Nanobody design against a bacterial SnoaL-like domain-containing protein

Target sequence: MKKVLVALFGLVAFYHAHVAADDFDYDAFVKAYYQAQVATQQPDATKEDLEHYLSFLTEDVGNQHFPNAPDDSREPDGKALMRKGMTHYLGGHTEYKAELMSYEVGYNAVVIKHKFSASGKRADGSEFSYAKTALDVLELEAGKVSVIRRYSK

Starting nanobody, numbered sequentially along the chain rather than by an antibody scheme: QVQLVESGGGLVQTGDSLRLSCAASGRTFSTYVMGWFRQAPGKERELVAAISWNGGYTYYADFAKGRFTISRDNAKNMLYLRMSSLKPEDTAVYYCAANEFGAGLTKRGRYEYWGQGTQVTVSS

Predicted complex (target, then binder):
């Protein structure tokens, strides 16, 4: 009798990946995900907008922003840390403009090219503004984002 | 363009349950945050509940929590509102609405597409 230990792990992994990979509407996902993210950046963003965006993420999501935050490790509190950080900045923009430029999808991967510009006020009353073009590289797991990698200039 | 058509309204008694349906046209239904709104005579249209594109996130107004359930079936392009423990105060025209961009899911002004509404009347 041959033990098929690899087959058992393969079947479980294949089932979850198959559901996510084969039937997943990537175009709907990208549009929904990107608009939920943009909503968190608006001057009138609410905690409900943030929780909507966070619902796209796994609990242990890795979140890299190269080069200043290069660690993409998945940790049990990954989403909780993102919630804490994003809550701190919620509603801090006086203006936020965003454009989805292009995307590529498939194989549990999503790459989004986008640009955005923002302005706002710091805690000391000073103003800031910035404009960036970015690539967001997302890994998916069972229809949720498990790792975010952002590369911007 | 998205077209939305509500159904399932009617006259019911206090304590009754009722299920509203909203049929949506088009393949873009799965990209929308969907909402149910209601408008009583002489009042502003108000959010009842909202649901994310895949149903993974729901929001309920305080008056709806514990009594109403929003759900969606993306394969059938359908949105639902199950209402239980109905009260005379729930008497209103109920509207299905679509928010393609998802921004401001609790903000009426962000919903671009609306049905014509279905009347719910709850008698004493």
């Amino acid at each position: 009798m041959k033990k098929v230990l690899v087959a058992l792990f393969g079947l479980v992994a294949f089932y979850h990946a198959h559901v996510a990979a084969d039937d997943f509407d990537y175009d709907a996902f990208v549009k929904a995900y990107y608009q939920a993210q943009v909503a968190t950046q608006q001057p009138d963003a609410t905690k409900e907008d943030l929780e909507h965006y966070l619902s796209f993420l796994t609990e242990d999501v890795g979140n890299q922003h190269f080069p200043n935050a290069p660690d993409d490790s998945r940790e049990p509190d990954g989403k909780a840390l993102m919630r804490k950080g994003m809550t701190h900045y919620l509603g801090g923009h006086t203006e936020y403009k965003a454009e989805l430029m292009s995307y590529e999808v498939g194989y549990n991967a999503v790459v989004i090219k986008h640009k955005f510009s923002a302005s706002g006020k710091r805690a000391d009353g000073s103003e800031f503004s910035y404009a960036k073009t970015a690539l967001d590289v997302l890994e998916l797991e069972a229809g949720k984002v498990s790792v975010i990698r952002r590369y911007s200039k | 363009q998205v077209q939305l058509v509500e159904s399932g309204g009617g006259l019911v008694q206090t304590g009754d349950s009722l299920r509203l349906s909203c049929a949506a046209s088009g393949r873009t239904f799965s990209t929308y945050v969907m909402g149910w709104f209601r408008q009583a005579p002489g009042k502003e249209r108000e959010l009842v509940a909202a649901i994310s594109w895949n149903g993974g996130y729901t929001y309920y107004a305080d008056f709806a929590k514990g009594r109403f359930t929003i759900s969606r079936d993306n394969a059938k392009n359908m949105l639902y509102l199950r209402m239980s423990s109905l009260k005379p105060e729930d008497t209103a025209v109920y509207y299905c609405a679509a928010n393609e961009f998802g921004a401001g899911l609790t903000k009426r002004g962000r919903y671009e597409y609306w049905g014509q509404g279905t009347q719910v009347t709850v008698s004493s």

All structures and effects on binding described here are computational predictions, not measurements.

Trial 1. The binder's L105, in CDR3, packs against the target's H52. What does L105T do to the starting design? It is expected to hurt badly, and the nanobody can no longer be placed reliably on the target. Threonine is shorter and more polar than leucine, so it probably cannot cover the histidine ring as well.

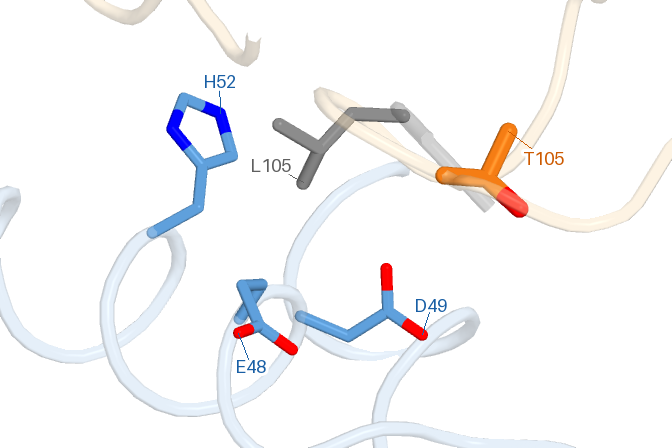
L105T near target E48, D49 and H52, with the old side chain gray, the new one orange and target residues blue. Dashes in these pictures mark polar contacts in a single prediction; the text goes by what most predictions agree on, which may be fewer bonds.

Trial 2. In CDR2, the binder's Y57 lies against E51, H52 and S55 on a target helix. How does Y57Q fare? The substitution is computed to be strongly unfavorable, leaving no dependable binding pose. Glutamine can form hydrogen bonds, but it lacks the broad ring that seems to seat tyrosine on this helix.

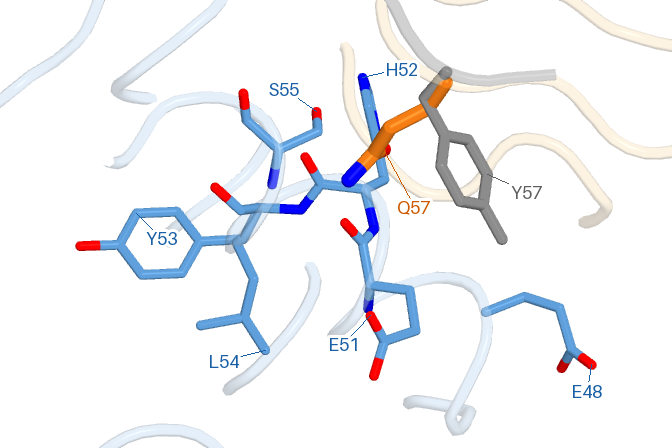
Y57Q, overlaid on the earlier design's pose, with target E48, E51, H52 and S55 among the residues drawn.

Trial 3. The binder's T31, in CDR1, rests on the target's A28. What follows from T31S, which removes a methyl group? This is expected to help, and the variant becomes the running best. S31 keeps the A28 contact and also touches the target's K31. A smaller side chain may settle more easily against this helix.

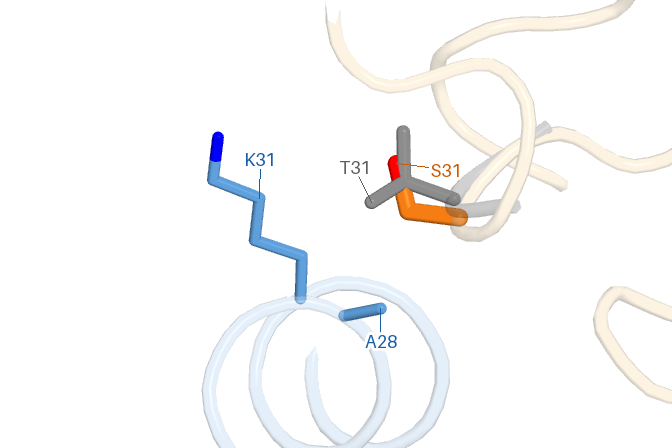
T31S beside target A28 and K31.

Trial 4. Y57H puts a different aromatic ring where the binder's tyrosine meets target E51, H52 and S55. How does it compare with the running best? It is expected to hurt severely. No clear pose emerges, which suggests that a smaller, more polar ring cannot supply the packing that tyrosine does.

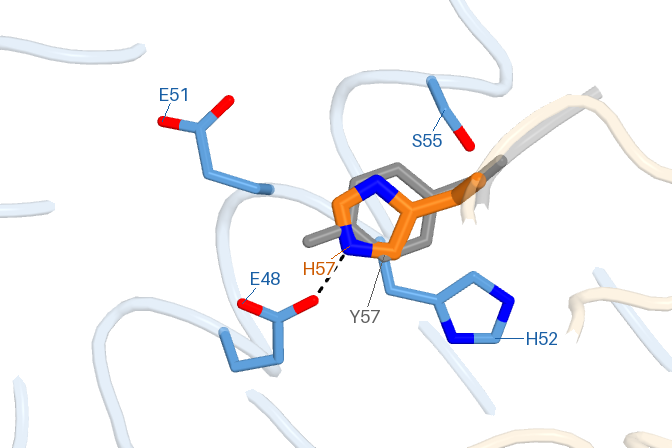
Y57H with target E48, E51, H52 and S55.

Trial 5. The binder's F101, in CDR3, packs against the target's Q35. What is the effect of F101L? It is computed to be favorable, so it joins T31S in the running best. L101 only grazes Q35, and the contacts do not explain the gain, though they suggest that an aromatic ring is dispensable here.

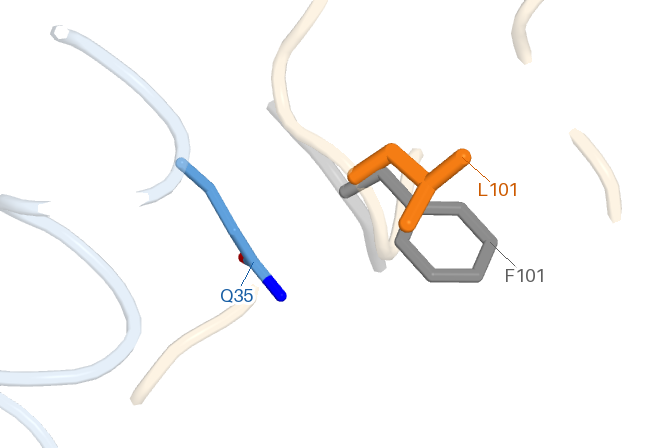
F101L next to target Q35.

Trial 6. The binder's G102, in CDR3, makes only glancing contact with target A39, D49 and H52. Does G102P help or hurt? It is expected to hurt. P102 packs against target V38, A39 and Q42, while binder A103 moves from A39 to Q35, adding a backbone hydrogen bond, and binder R110 reaches Q42. However, the hydrogen bonds from binder G104 to target D49 and from binder K107 to the target's D44 backbone disappear. Rigid proline probably reshapes the loop at their expense.

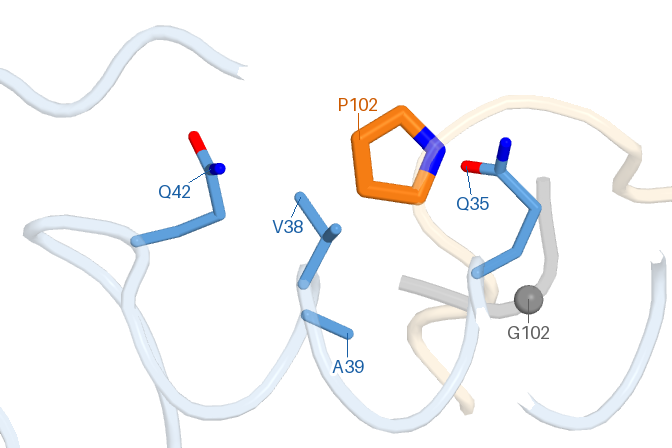
G102P with target Q35, V38, A39 and Q42, the old binder overlaid on the new pose.

Trial 7. In CDR2, the binder's G56 just brushes the target's S55. What happens with G56N? The result is computed to be unfavorable. N56 finds no lasting contact with the target, and binder L105 shifts from target H52 to D49. The loop may rely on glycine's small size or backbone freedom to sit properly.

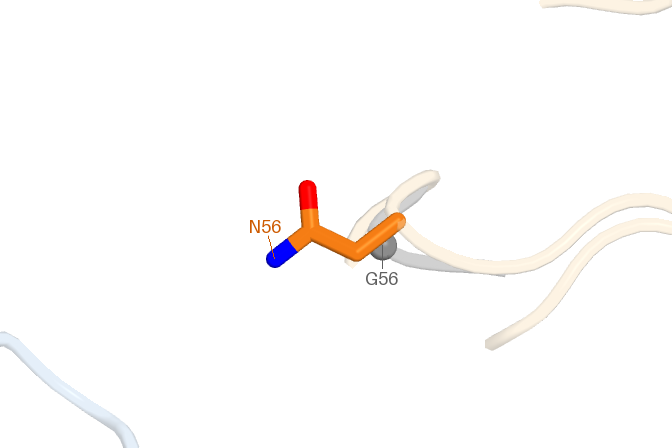
G56N, with no target residue near enough to be drawn.

Trial 8. The binder's G104, in CDR3, hydrogen-bonds through its backbone to the target's D49. How does G104K fare beside this acidic residue? It is expected to hurt. K104 forms salt bridges with target D44 and D49 and packs on D49, but binder L105 loses its backbone hydrogen bond to D49, binder T106 leaves target E48, and binder A103 trades target A39 for Q35. The close fit of the loop appears to be worth more than the added charge pairing.

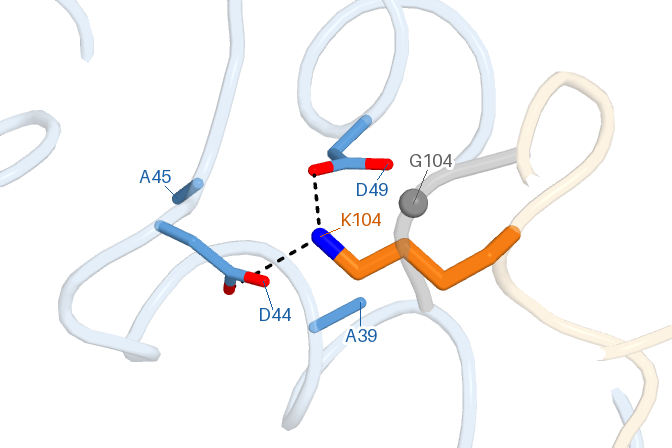
G104K with target A39, D44, A45 and D49.

Trial 9. What does Y57D do, placing an acid where the binder's tyrosine covers target E51, H52 and S55? It is computed to be highly unfavorable, and the binding pose becomes uncertain. As with glutamine and histidine, the likely cost is the missing tyrosine ring. Repulsion from the target's E51 may add to it.

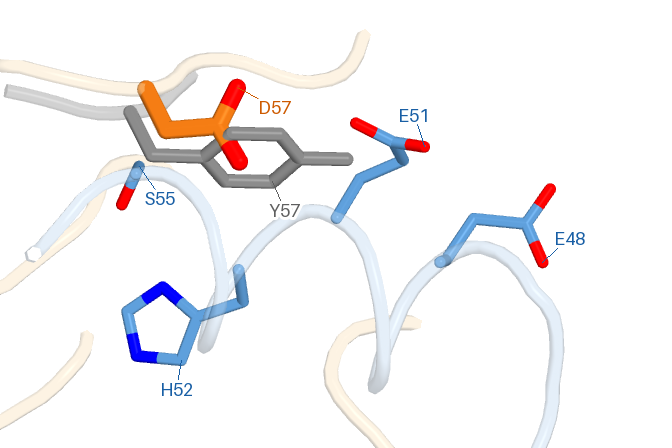
Y57D with target E48, E51, H52 and S55.

Trial 10. The binder's G102 still lies loosely by target A39, D49 and H52. How does G102S compare? This substitution is expected to help, and it is carried forward with T31S and F101L. S102 packs against the target's Q35. Unlike proline, serine probably adds a contact while letting CDR3 keep its shape and hydrogen bonds.

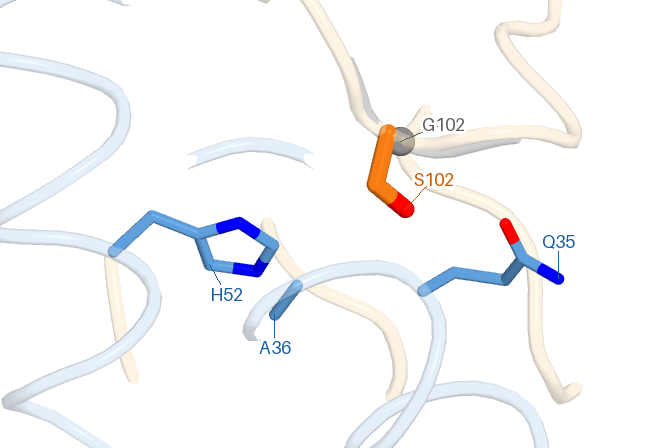
G102S with target Q35, A36 and H52.

Trial 11. In the running best, the binder's S31 touches the target's A28, with the target's K31 nearby. What comes of S31D? It is computed to be very unfavorable. D31 packs against K31 and forms a salt bridge with it, but no longer rests on A28, and binder W53 loses contact with target F24. The charge pair may pull the binder away from better nonpolar packing.

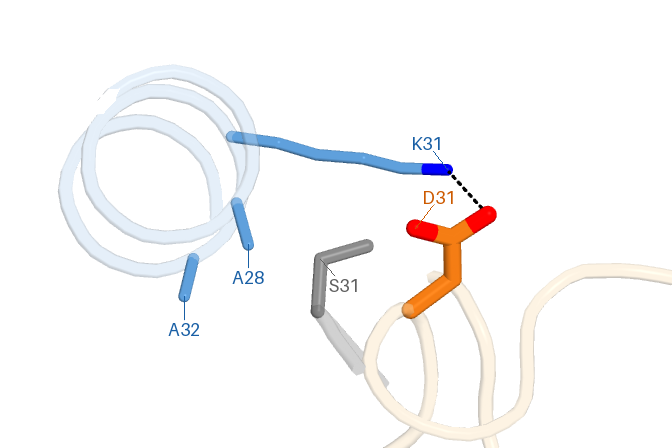
S31D with target A28, K31 and A32.

Trial 12. The binder's R110, in CDR3, forms a salt bridge with D44 in a target loop. What is the effect of R110K, which keeps the positive charge? It is expected to hurt. K110 makes the same salt bridge, so the contacts offer no clear explanation. Arginine's longer reach and wider charged group may simply suit the aspartate better.

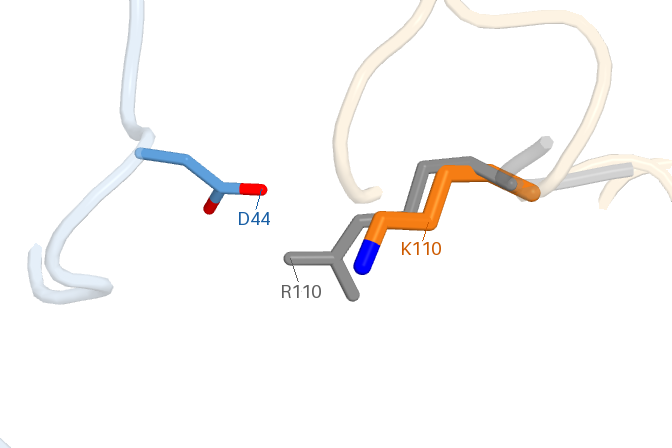
R110K beside target D44.

Trial 13. S31T restores the original residue where the binder's serine meets target A28, now with L101 and S102 present. Does this help or hurt? The reversal is computed to be unfavorable. T31 touches both A28 and the target's K31, so touching K31 is unlikely to be what favored serine in trial 3. Serine's smaller size is a more consistent explanation.

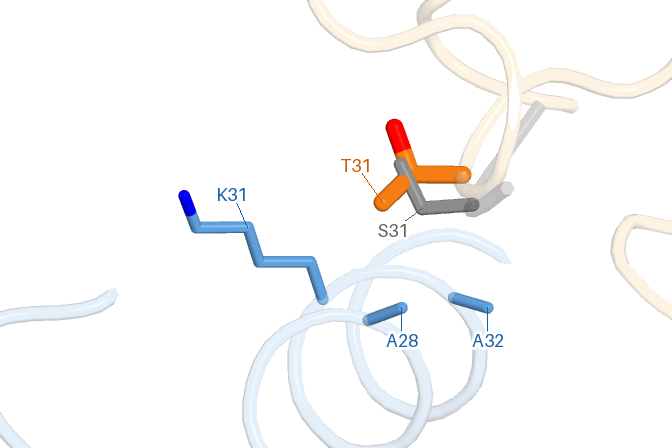
S31T with target A28, K31 and A32.

Trial 14. What does G56K do, adding a long, positive side chain where the binder's glycine skims target S55? It is expected to hurt greatly, and no trustworthy pose is found. Together with the asparagine result, this suggests that CDR2 needs glycine's compactness or flexibility here.

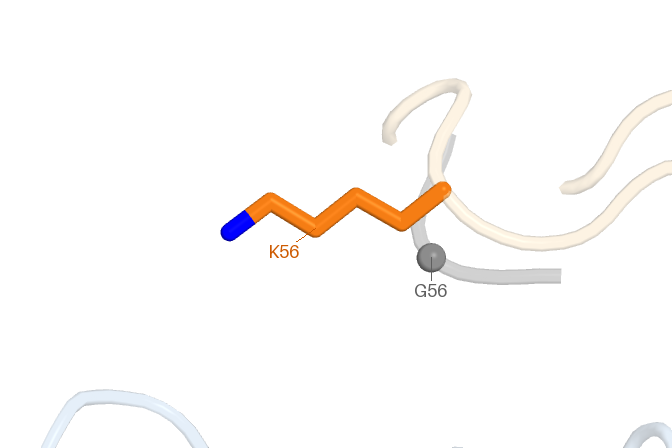
G56K, with no target residue lying close enough to be shown.

Trial 15. Y57M offers a flexible, nonpolar side chain in place of the binder's tyrosine on target E51, H52 and S55. How does it fare? It is computed to be strongly unfavorable, with no settled pose. Since methionine does as poorly as the polar replacements, the site probably calls for tyrosine's large, flat shape, and perhaps its hydroxyl.

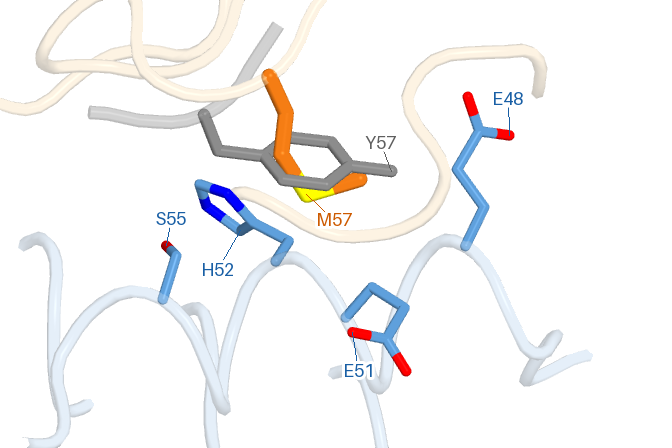
Y57M with target E48, E51, H52 and S55.

Trial 16. The binder's W53, in CDR2, packs against target F24, A28, F29, A32 and F56. What follows from W53I? It is expected to hurt badly, leaving the nanobody without a reliable position on the target. Isoleucine is hydrophobic too, but it is probably too small to span this patch of phenylalanines and alanines.

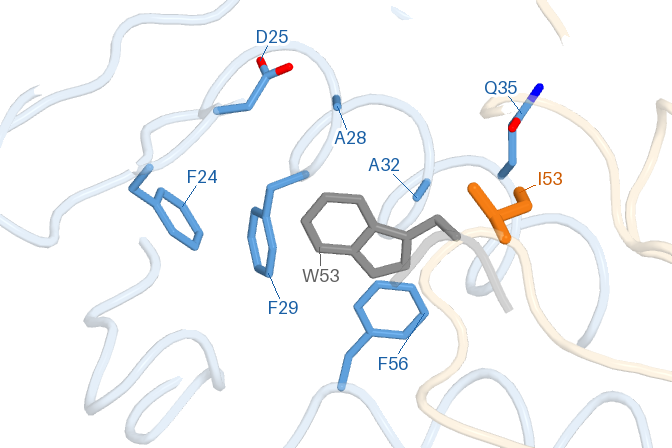
W53I with target residues including F24, A28, F29, A32 and F56.

Trial 17. The binder's Y59, in CDR2, packs against the target's E48. How does Y59S compare with the running best? It is computed to be unfavorable. S59 hydrogen-bonds to E48, but binder L105 and T106 both lose their packing on that residue, and L105 loses its backbone hydrogen bond to target D49. The tyrosine ring may hold E48 where CDR3 can meet it.

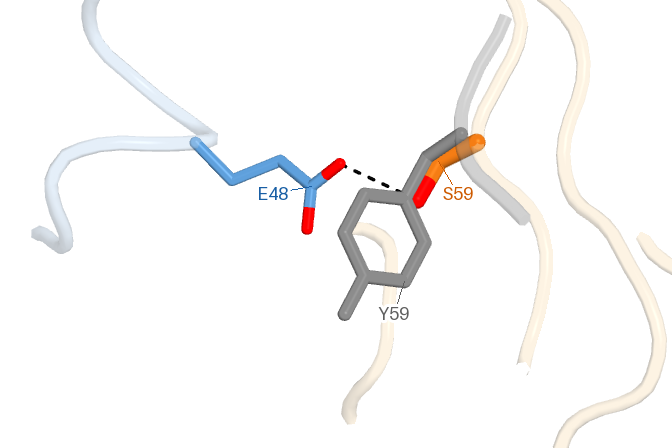
Y59S beside target E48.

Trial 18. In the running best, the binder's L105 packs against target E48 and H52 and hydrogen-bonds to D49 through its backbone. What does L105P do? It is expected to hurt severely, and no convincing pose remains. Like threonine, proline lacks leucine's reach, and it also has no backbone NH to donate to an aspartate.

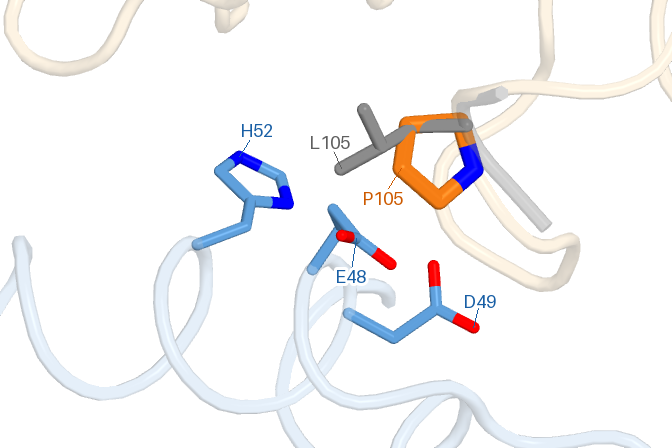
L105P, overlaid on the earlier design's pose, with target E48, D49 and H52.

The best design overall comes from trial 10 and carries T31S, F101L and G102S. It is predicted to bind far better than the starting nanobody, with a confidently modelled interface.

Final sequence: QVQLVESGGGLVQTGDSLRLSCAASGRTFSSYVMGWFRQAPGKERELVAAISWNGGYTYYADFAKGRFTISRDNAKNMLYLRMSSLKPEDTAVYYCAANELSAGLTKRGRYEYWGQGTQVTVSS

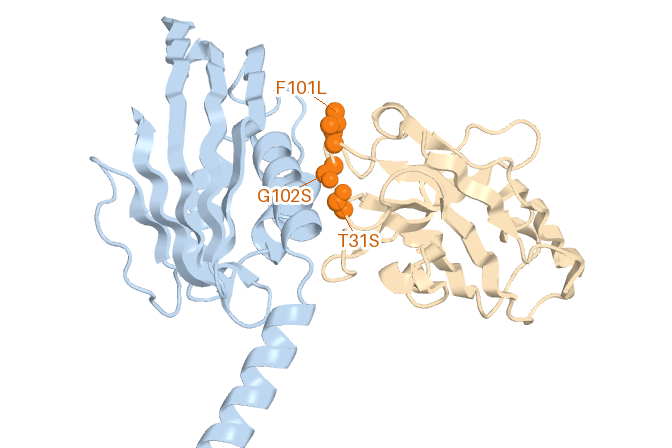
The whole final complex, with the target pale blue, the binder pale orange and the side chains that differ from the start as orange spheres.

For this target, the predictions favor large aromatic side chains in CDR2: W53 on the target's hydrophobic patch of F24, A28, F29, A32 and F56, Y57 along target E51, H52 and S55, and Y59 against target E48. In CDR3, they favor the nonpolar L105 on target E48 and H52, with the backbone of binder G104 and L105 free to hydrogen-bond to target D49. Binder A103 and T106 add packing on target A39 and E48. The target's D44 pairs with the binder's positive K107 and R110, and arginine is preferred to lysine at 110.

Around these contacts, the predictions favor modest side chains on the binder: serine at 31 and 102, leucine over phenylalanine at 101, and glycine at 56 and 104. They argue against shrinking W53, Y57, Y59 or L105, putting proline at 102 or 105, and adding charges at 31 or 104, where new salt bridges come at the cost of existing packing.